# A nanobody against an AraC family regulator

The target is an AraC family transcriptional regulator from Paenibacillaceae, possibly just one domain of it. Its sequence is: MAFFQDFLTQSAALFQHKKAESDHITSFVFDYVNRHFGSDLSLDIVSAKLNITGAYLSTYFKEKTGTTFTDYINSVRMSKAMELLKDTDLKIQDIAQLVGYYNVASFNRVFKKHSGLTPSEFRRTGSSTD

The site spans helices and loops in two stretches, roughly Tyr32 to Ser39 and Lys80 to Leu98. The binder, a nanobody with recognition loops CDR1 to CDR3, starts as: QVQLQESGGGVVGPGGSLRLACAFSGRISSILQLAWFRQTPGEERDFVAAIQFASGGTSYGDFVEGRFTITRDNAKNTVNLQMNFLKPEDTADYYCAALAYTSRGSLSLYWGQGTQVTVSS

In silico complex, binder last:
Amino acid sequence: MAFFQDFLTQSAALFQHKKAESDHITSFVFDYVNRHFGSDLSLDIVSAKLNITGAYLSTYFKEKTGTTFTDYINSVRMSKAMELLKDTDLKIQDIAQLVGYYNVASFNRVFKKHSGLTPSEFRRTGSSTD
Amino acid sequence: QVQLQESGGGVVGPGGSLRLACAFSGRISSILQLAWFRQTPGEERDFVAAIQFASGGTSYGDFVEGRFTITRDNAKNTVNLQMNFLKPEDTADYYCAALAYTSRGSLSLYWGQGTQVTVSS
Repeated sequence: MAFFQDFLTQSAALFQHKKAESDHITSFVFDYVNRHFGSDLSLDIVSAKLNITGAYLSTYFKEKTGTTFTDYINSVRMSKAMELLKDTDLKIQDIAQLVGYYNVASFNRVFKKHSGLTPSEFRRTGSSTD
Repeated sequence: QVQLQESGGGVVGPGGSLRLACAFSGRISSILQLAWFRQTPGEERDFVAAIQFASGGTSYGDFVEGRFTITRDNAKNTVNLQMNFLKPEDTADYYCAALAYTSRGSLSLYWGQGTQVTVSS
């Protein structure tokens, strides 16, 4: 379980291991999202960088990866939030801001949907092995 | 390794202005965002502003209310915080931070030593 979660939540590491086998569109998306997760991200922005339409990118990305563009962005943002929750004592609202959410309420909903825990609950679990 | 050094803090009257600077060096290519935080004694650090390293997109804490502007000078490797219309509530230690990937690919937050801003009545 933790093994599989680590693989899914470390998109940068996944990107490095998969780069030789991925096509240039999915490789670009992986790299771009992992370097820009704190920014506004949309199909329009990313597809323009690739000189393709948003509609084409949406279909292509889903077909190649099995996940929607939006779900991928959220998964990367949640992975980075989990790292910050464990490694810093920043306020939860400030972590939300750093990973690209306008307000903490939206962040909390997405975080609980993806992890099953609130951010505060998740942070507490990291102290169990010390 | 990212190194950060703040400067520009000081004492100013209410309604005044200050410009903070942060020189960054080291593994600059690993930087994703540069940010300013502030801290008063006995309290947690509060987010002030951030700038995306590649795109230049900015974000601000709610309390800023349009009074501060974060900018980056690529030629000098500095990130600056222009602070206008300062209030006594803005009195704090101000810290520069860099959000960056480590060489192992994990995310880390690097901190400077801080610079004091005092807004005295």

Structures and binding outcomes alike are predictions from modeled interfaces, not measurements. Numbering runs sequentially along each chain, without an antibody scheme. Substitutions are always in the nanobody and are judged against the working design, the best so far.

## 1. Positions 59, 99 and 107

Serine 59 goes to aspartate, leucine 99 to phenylalanine and leucine 107 to isoleucine. Ser59 grazes the target's Gln97. Both CDR3 leucines rest on target Phe37, and Leu107 also meets Lys80, Glu83 and Leu84.

This binder is a far weaker predicted hit than the starting design. No reliable pose emerges; added bulk or altered branching may spoil the fit around Phe37.

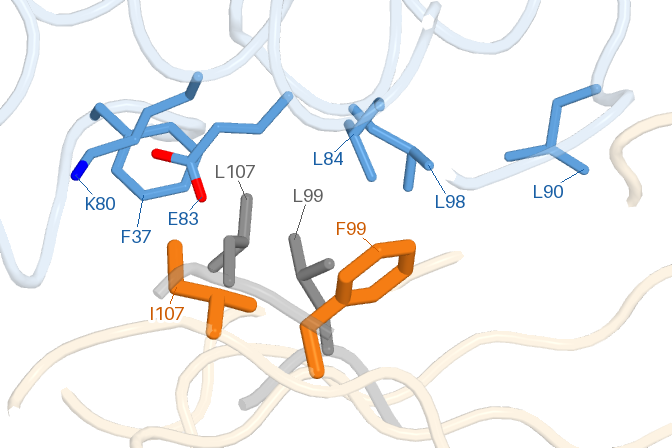
Leucine 107 to isoleucine and leucine 99 to phenylalanine, overlaid on the earlier pose, with old side chains gray, new ones orange, and target residues including Phe37 and Leu84 blue. In every panel, a dashed line is a polar contact in that particular model; a bond that most other predictions lack is treated as absent in the text.

## 2. Positions 29, 32 and 101

Serine 29 and leucine 32 go to glutamine, and tyrosine 101 to glutamate. In CDR1, Ser29's backbone hydrogen-bonds to target Arg35, while Leu32 lies against Arg35 and Phe37. Tyr101, in CDR3, hydrogen-bonds to target Lys80 and the Asn34 backbone.

With these applied, predicted binding is reduced. Gln32 keeps only Phe37, and the other two lose steady contact. Glutamate probably cannot replace tyrosine's reach and ring, despite a charge complementary to Lys80.

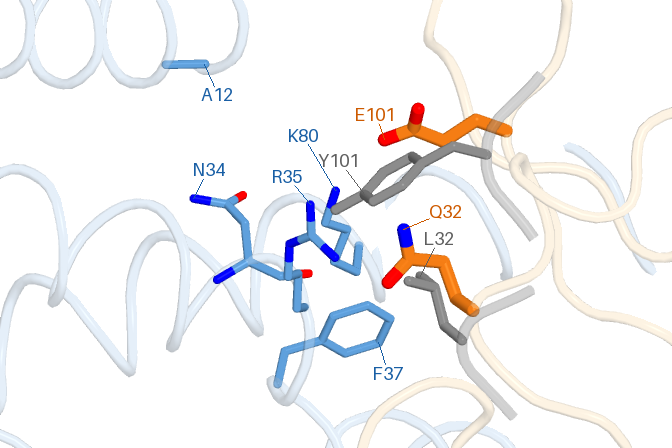
Leucine 32 to glutamine and tyrosine 101 to glutamate, with target Asn34, Arg35, Phe37 and Lys80.

## 3. Positions 29 and 106

Serine 29, bonded through its backbone to target Arg35, goes to aspartate. Serine 106, which brushes target Glu83 from CDR3, goes to arginine.

Next to the working design, this variant is predicted to bind better, and both substitutions carry forward. Arg106 forms a salt bridge with target Asp87, while Asp29 has no steady partner. The long, positive side chain reaching an acidic patch is the likelier cause, though it is not tested alone.

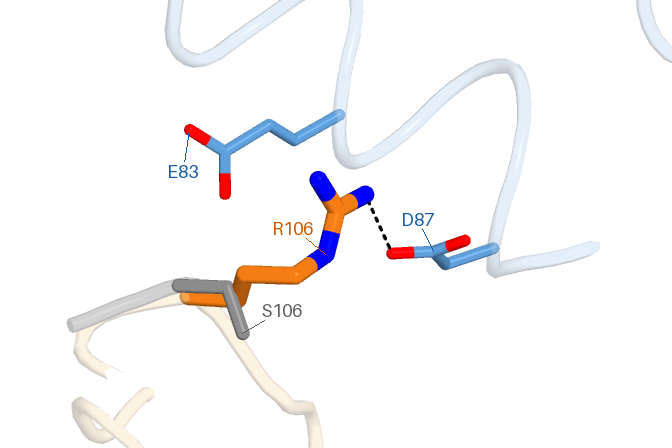
Serine 106 to arginine, with target Glu83 and Asp87.

## 4. Positions 54 and 109

Alanine 54, just touching target His36 from CDR2, goes to leucine. Leucine 109, seated on target Thr88 and Leu90, goes to lysine.

The variant is predicted to bind much worse, and it finds no dependable pose. A charged amine may be a poor partner for the largely nonpolar surface that Leu109 covers.

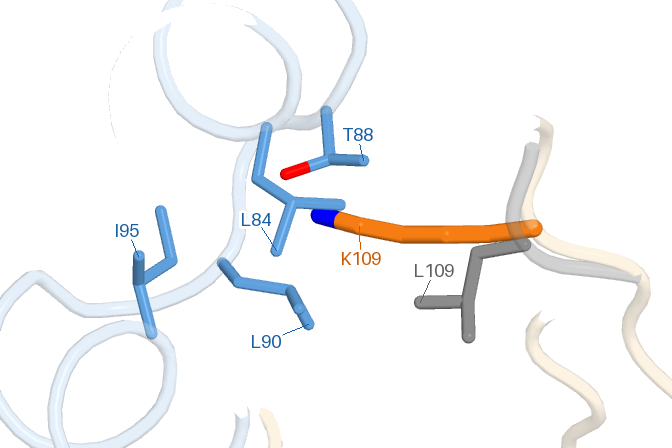
Leucine 109 to lysine, overlaid on the earlier pose, with target Thr88 and Leu90.

## 5. Positions 32, 99 and 109

Leucine 32 goes to tryptophan, leucine 99 to lysine and leucine 109 to isoleucine. The first two share the target's Phe37; the third covers its Thr88 and Leu90.

So edited, the nanobody is expected to bind far less strongly. Its placement is uncertain, but a bulky ring and a charge could each disturb the packing at Phe37.

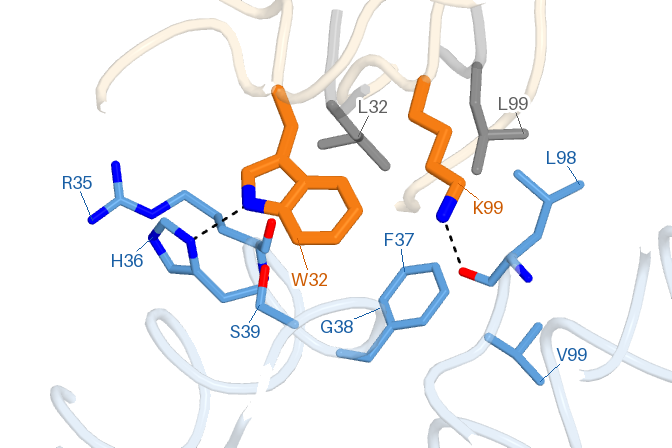
Leucine 32 to tryptophan and leucine 99 to lysine, with target Arg35, Phe37 and Leu98.

## 6. Positions 101 and 107

Tyrosine 101, which bonds to target Asn34 and Lys80, goes to phenylalanine. Leucine 107, nestled among target Phe37, Lys80 and Leu84, goes to tyrosine.

This binder is a much weaker predicted hit, with no trustworthy pose. Phenylalanine lacks tyrosine's hydrogen-bonding hydroxyl, and a ring at 107 may not fit the space.

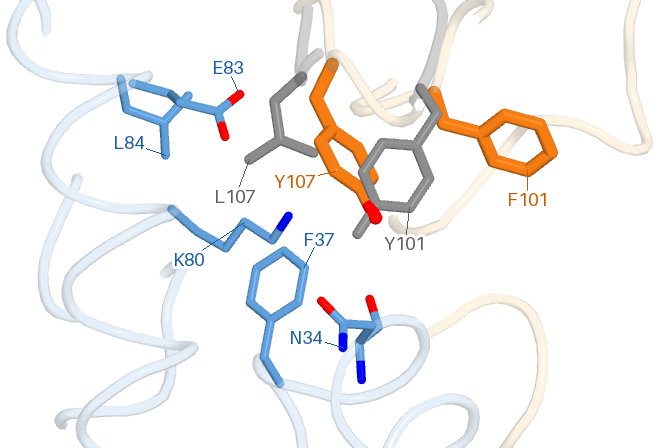
Leucine 107 to tyrosine and tyrosine 101 to phenylalanine, overlaid on the earlier pose, with target Asn34, Phe37 and Lys80.

## 7. Positions 99 and 107

Leucine 99 goes to proline and leucine 107 to isoleucine. Both leucines press on target Phe37.

With these applied, predicted binding is sharply reduced, and the pose is unresolved. Proline constrains the backbone and isoleucine branches close to it, so hydrophobicity without leucine's shape may not suffice.

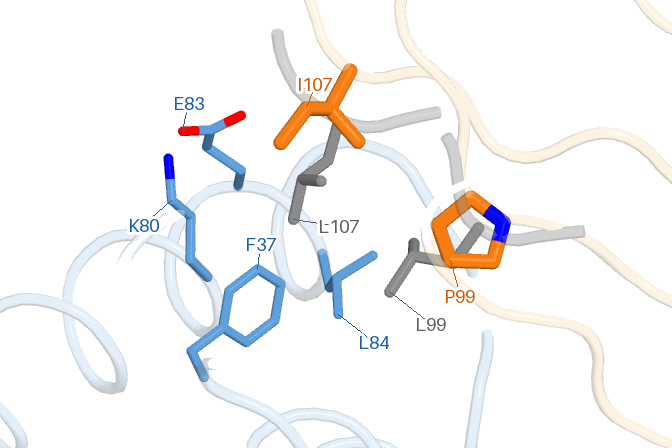
Leucine 107 to isoleucine and leucine 99 to proline, overlaid on the earlier pose, with target Phe37 and Leu84.

## 8. Positions 32, 52 and 101

Leucine 32 goes to glutamine, glutamine 52 to phenylalanine and tyrosine 101 to histidine. Leu32 covers target Arg35 and Phe37, and Tyr101 links target Asn34 and Lys80. Gln52, in CDR2, lies on target Gly38 and Ser39, now hydrogen-bonding to the latter.

Next to the working design, the variant is predicted to bind far worse. Gln32 and His101 only skim the target, and Phe52 retains just Gly38. Nanobody Ser55 gains target His36, but Leu99 and Leu107 leave target Phe37, suggesting that the hydrophobic center loosens.

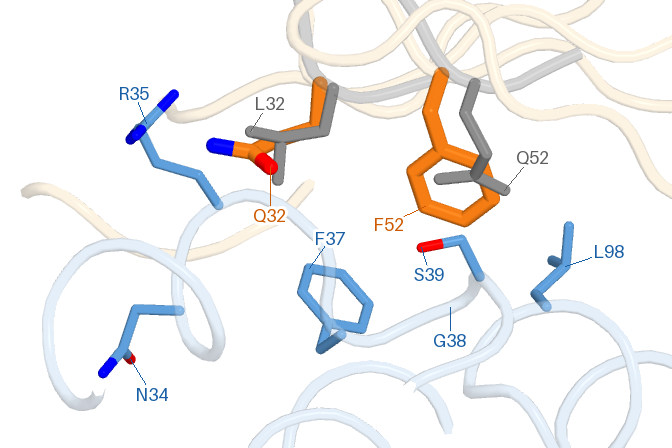
Glutamine 52 to phenylalanine and leucine 32 to glutamine, with target Arg35, Phe37, Gly38 and Ser39.

## 9. Positions 54 and 101

Alanine 54, at the edge of target His36, goes to serine. Tyrosine 101, partner to target Asn34 and Lys80, goes to arginine.

The variant is expected to bind much worse. Ser54 makes only glancing contact, while Arg101 brings a positive charge close to Lys80 and forfeits tyrosine's hydrogen bonds, plausibly the main cost. Nanobody Leu107 also shifts from target Phe37 toward Glu83.

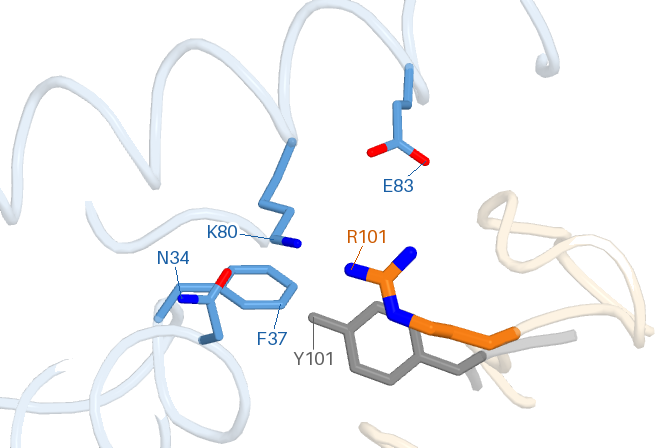
Tyrosine 101 to arginine, with target Asn34 and Lys80.

## 10. Positions 52 and 55

Glutamine 52, which meets target Gly38 and Ser39, goes to tyrosine. Serine 55, lightly touching target Ser39, goes to glutamine.

So edited, the nanobody is predicted to bind far less strongly. Yet Tyr52 hydrogen-bonds to the target backbone from Arg35 to Phe37, and Gln55 to His36 and Ser39. These contacts do not explain the result, although Tyr101 does lose its packing on target Lys80.

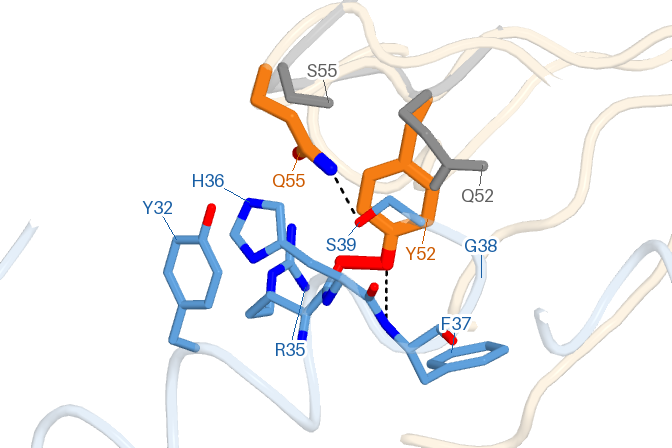
Glutamine 52 to tyrosine and serine 55 to glutamine, with target Arg35, His36, Phe37 and Ser39.

## 11. Positions 32 and 33

Leucine 32, against target Arg35 and Phe37, goes to methionine. Glutamine 33, hydrogen-bonded to the backbone of target Leu98, goes to arginine.

This binder is a far weaker predicted hit and has no settled pose. Arginine may be too long to preserve the bond, or methionine may pack less snugly.

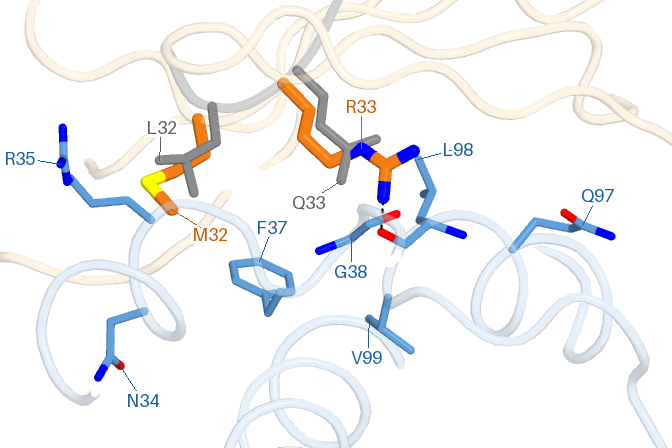
Glutamine 33 to arginine and leucine 32 to methionine, with target Arg35, Phe37 and Leu98.

## 12. Positions 54 and 104

Alanine 54, in faint contact with target His36, goes to glutamate. Arginine 104, which has no steady target partner, goes to serine.

With these applied, predicted binding is enhanced, and both join the working design. Glu54 forms a salt bridge with target Arg35, and both packs against and hydrogen-bonds to His36. The carboxylate probably offers what leucine and serine could not, although Ser104, still unpartnered, may help indirectly.

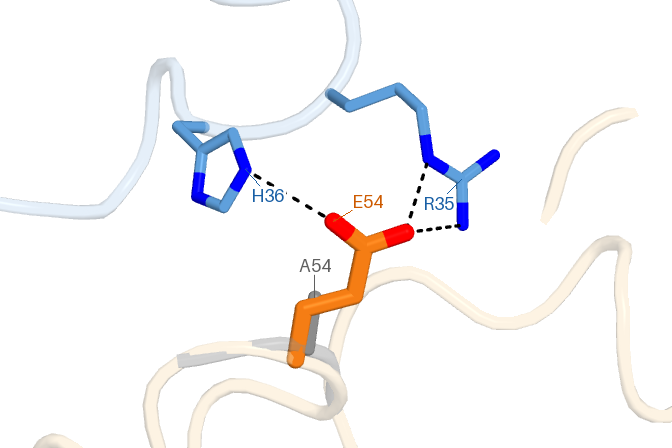
Alanine 54 to glutamate, with target Arg35 and His36.

## 13. Positions 29, 33 and 106

Aspartate 29 goes to glutamine, glutamine 33 to valine and arginine 106 to asparagine. In the working design, Asp29's backbone now bonds to target Arg35, Gln33 bonds to target Leu98, and Arg106 pairs with target Asp87.

By comparison, the variant is predicted to bind far worse, with no credible pose. Valine's side chain cannot hydrogen-bond and asparagine cannot form a salt bridge, so polar anchors are probably lost.

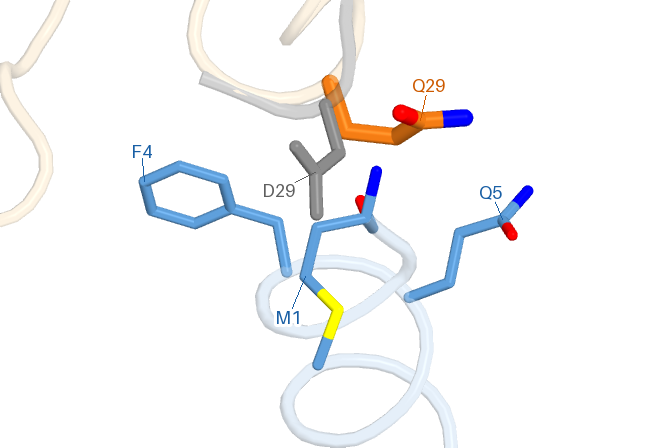
Aspartate 29 to glutamine, with target Met1, Phe4 and Gln5.

## 14. Positions 52, 55 and 108

Glutamine 52 goes to aspartate, serine 55 to leucine and serine 108 to lysine. Gln52 engages target Gly38 and Ser39, Ser55 grazes Ser39, and Ser108 has no lasting contact.

The variant is predicted to bind better and becomes the working design. Asp52 hydrogen-bonds to target His36 and Ser39, Leu55 settles on target Tyr32 and His36, and Lys108 stays free. Elsewhere, nanobody Phe47 gains packing on target Leu98, and Leu107 on Glu83. A compact acceptor beside a nonpolar side chain may suit this surface, though their contributions cannot be separated.

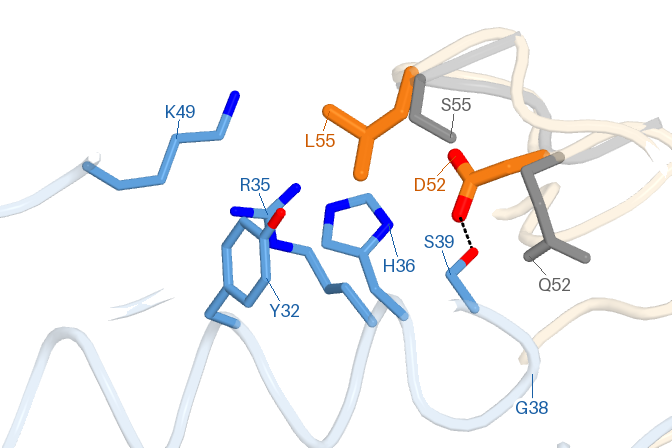
Glutamine 52 to aspartate and serine 55 to leucine, with target Tyr32, His36 and Ser39.

## 15. Positions 32 and 107

Leucine 32 goes to aspartate and leucine 107 to arginine. Both contact target Phe37, with Leu32 also on Arg35 and Leu107 on Lys80, Glu83 and Leu84.

So edited, the nanobody is expected to bind far less strongly, and no convincing pose remains. Although opposite charges lie nearby, they probably cannot repay the lost nonpolar packing.

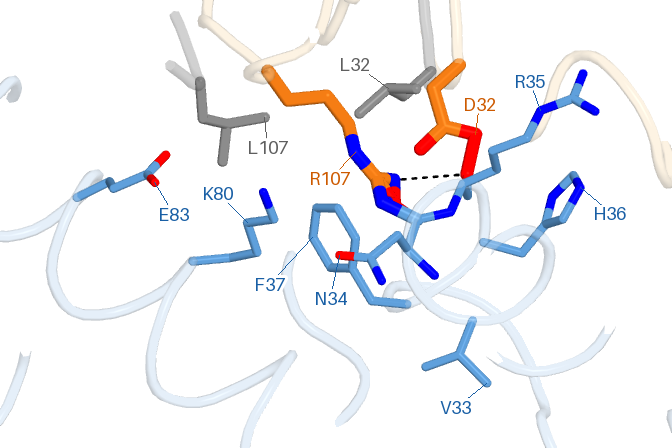
Leucine 107 to arginine and leucine 32 to aspartate, with target Arg35, Phe37, Lys80 and Glu83.

## What the target asks of a binder

Design 14, which includes the substitutions of designs 3 and 12, is the best overall. It has a confidently modeled interface and far better predicted binding than the start. Its sequence is: QVQLQESGGGVVGPGGSLRLACAFSGRIDSILQLAWFRQTPGEERDFVAAIDFELGGTSYGDFVEGRFTITRDNAKNTVNLQMNFLKPEDTADYYCAALAYTSSGRLKLYWGQGTQVTVSS

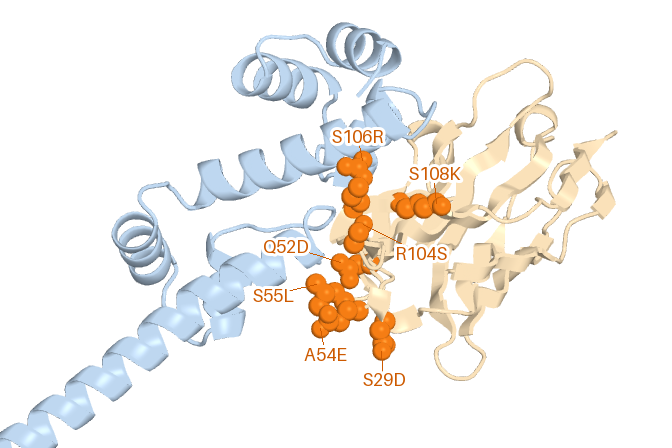
The final complex, with the target pale blue, the nanobody pale orange, and side chains differing from the start as orange spheres.

The predictions favor a conserved center: nanobody leucines 32, 99 and 107 around target Phe37, Leu109 on Thr88 and Leu90, Tyr101 between Asn34 and Lys80, and Gln33 at the Leu98 backbone. Every design altering these fares worse, though always with multiple substitutions. The framework contributes too, but goes untested: nanobody Phe37 and Trp111 cover target Leu90, Asp46 pairs with Lys91, and Phe47 lies on Asp94, Gln97 and Leu98.

At the rim, the predictions favor matched chemistry: arginine at 106 for target Asp87, glutamate at 54 for Arg35 and His36, aspartate at 52 for His36 and Ser39, and leucine at 55 for Tyr32 and His36. They argue against aromatic rings at 52, a positive charge facing Lys80, and any change of charge or shape among the central leucines.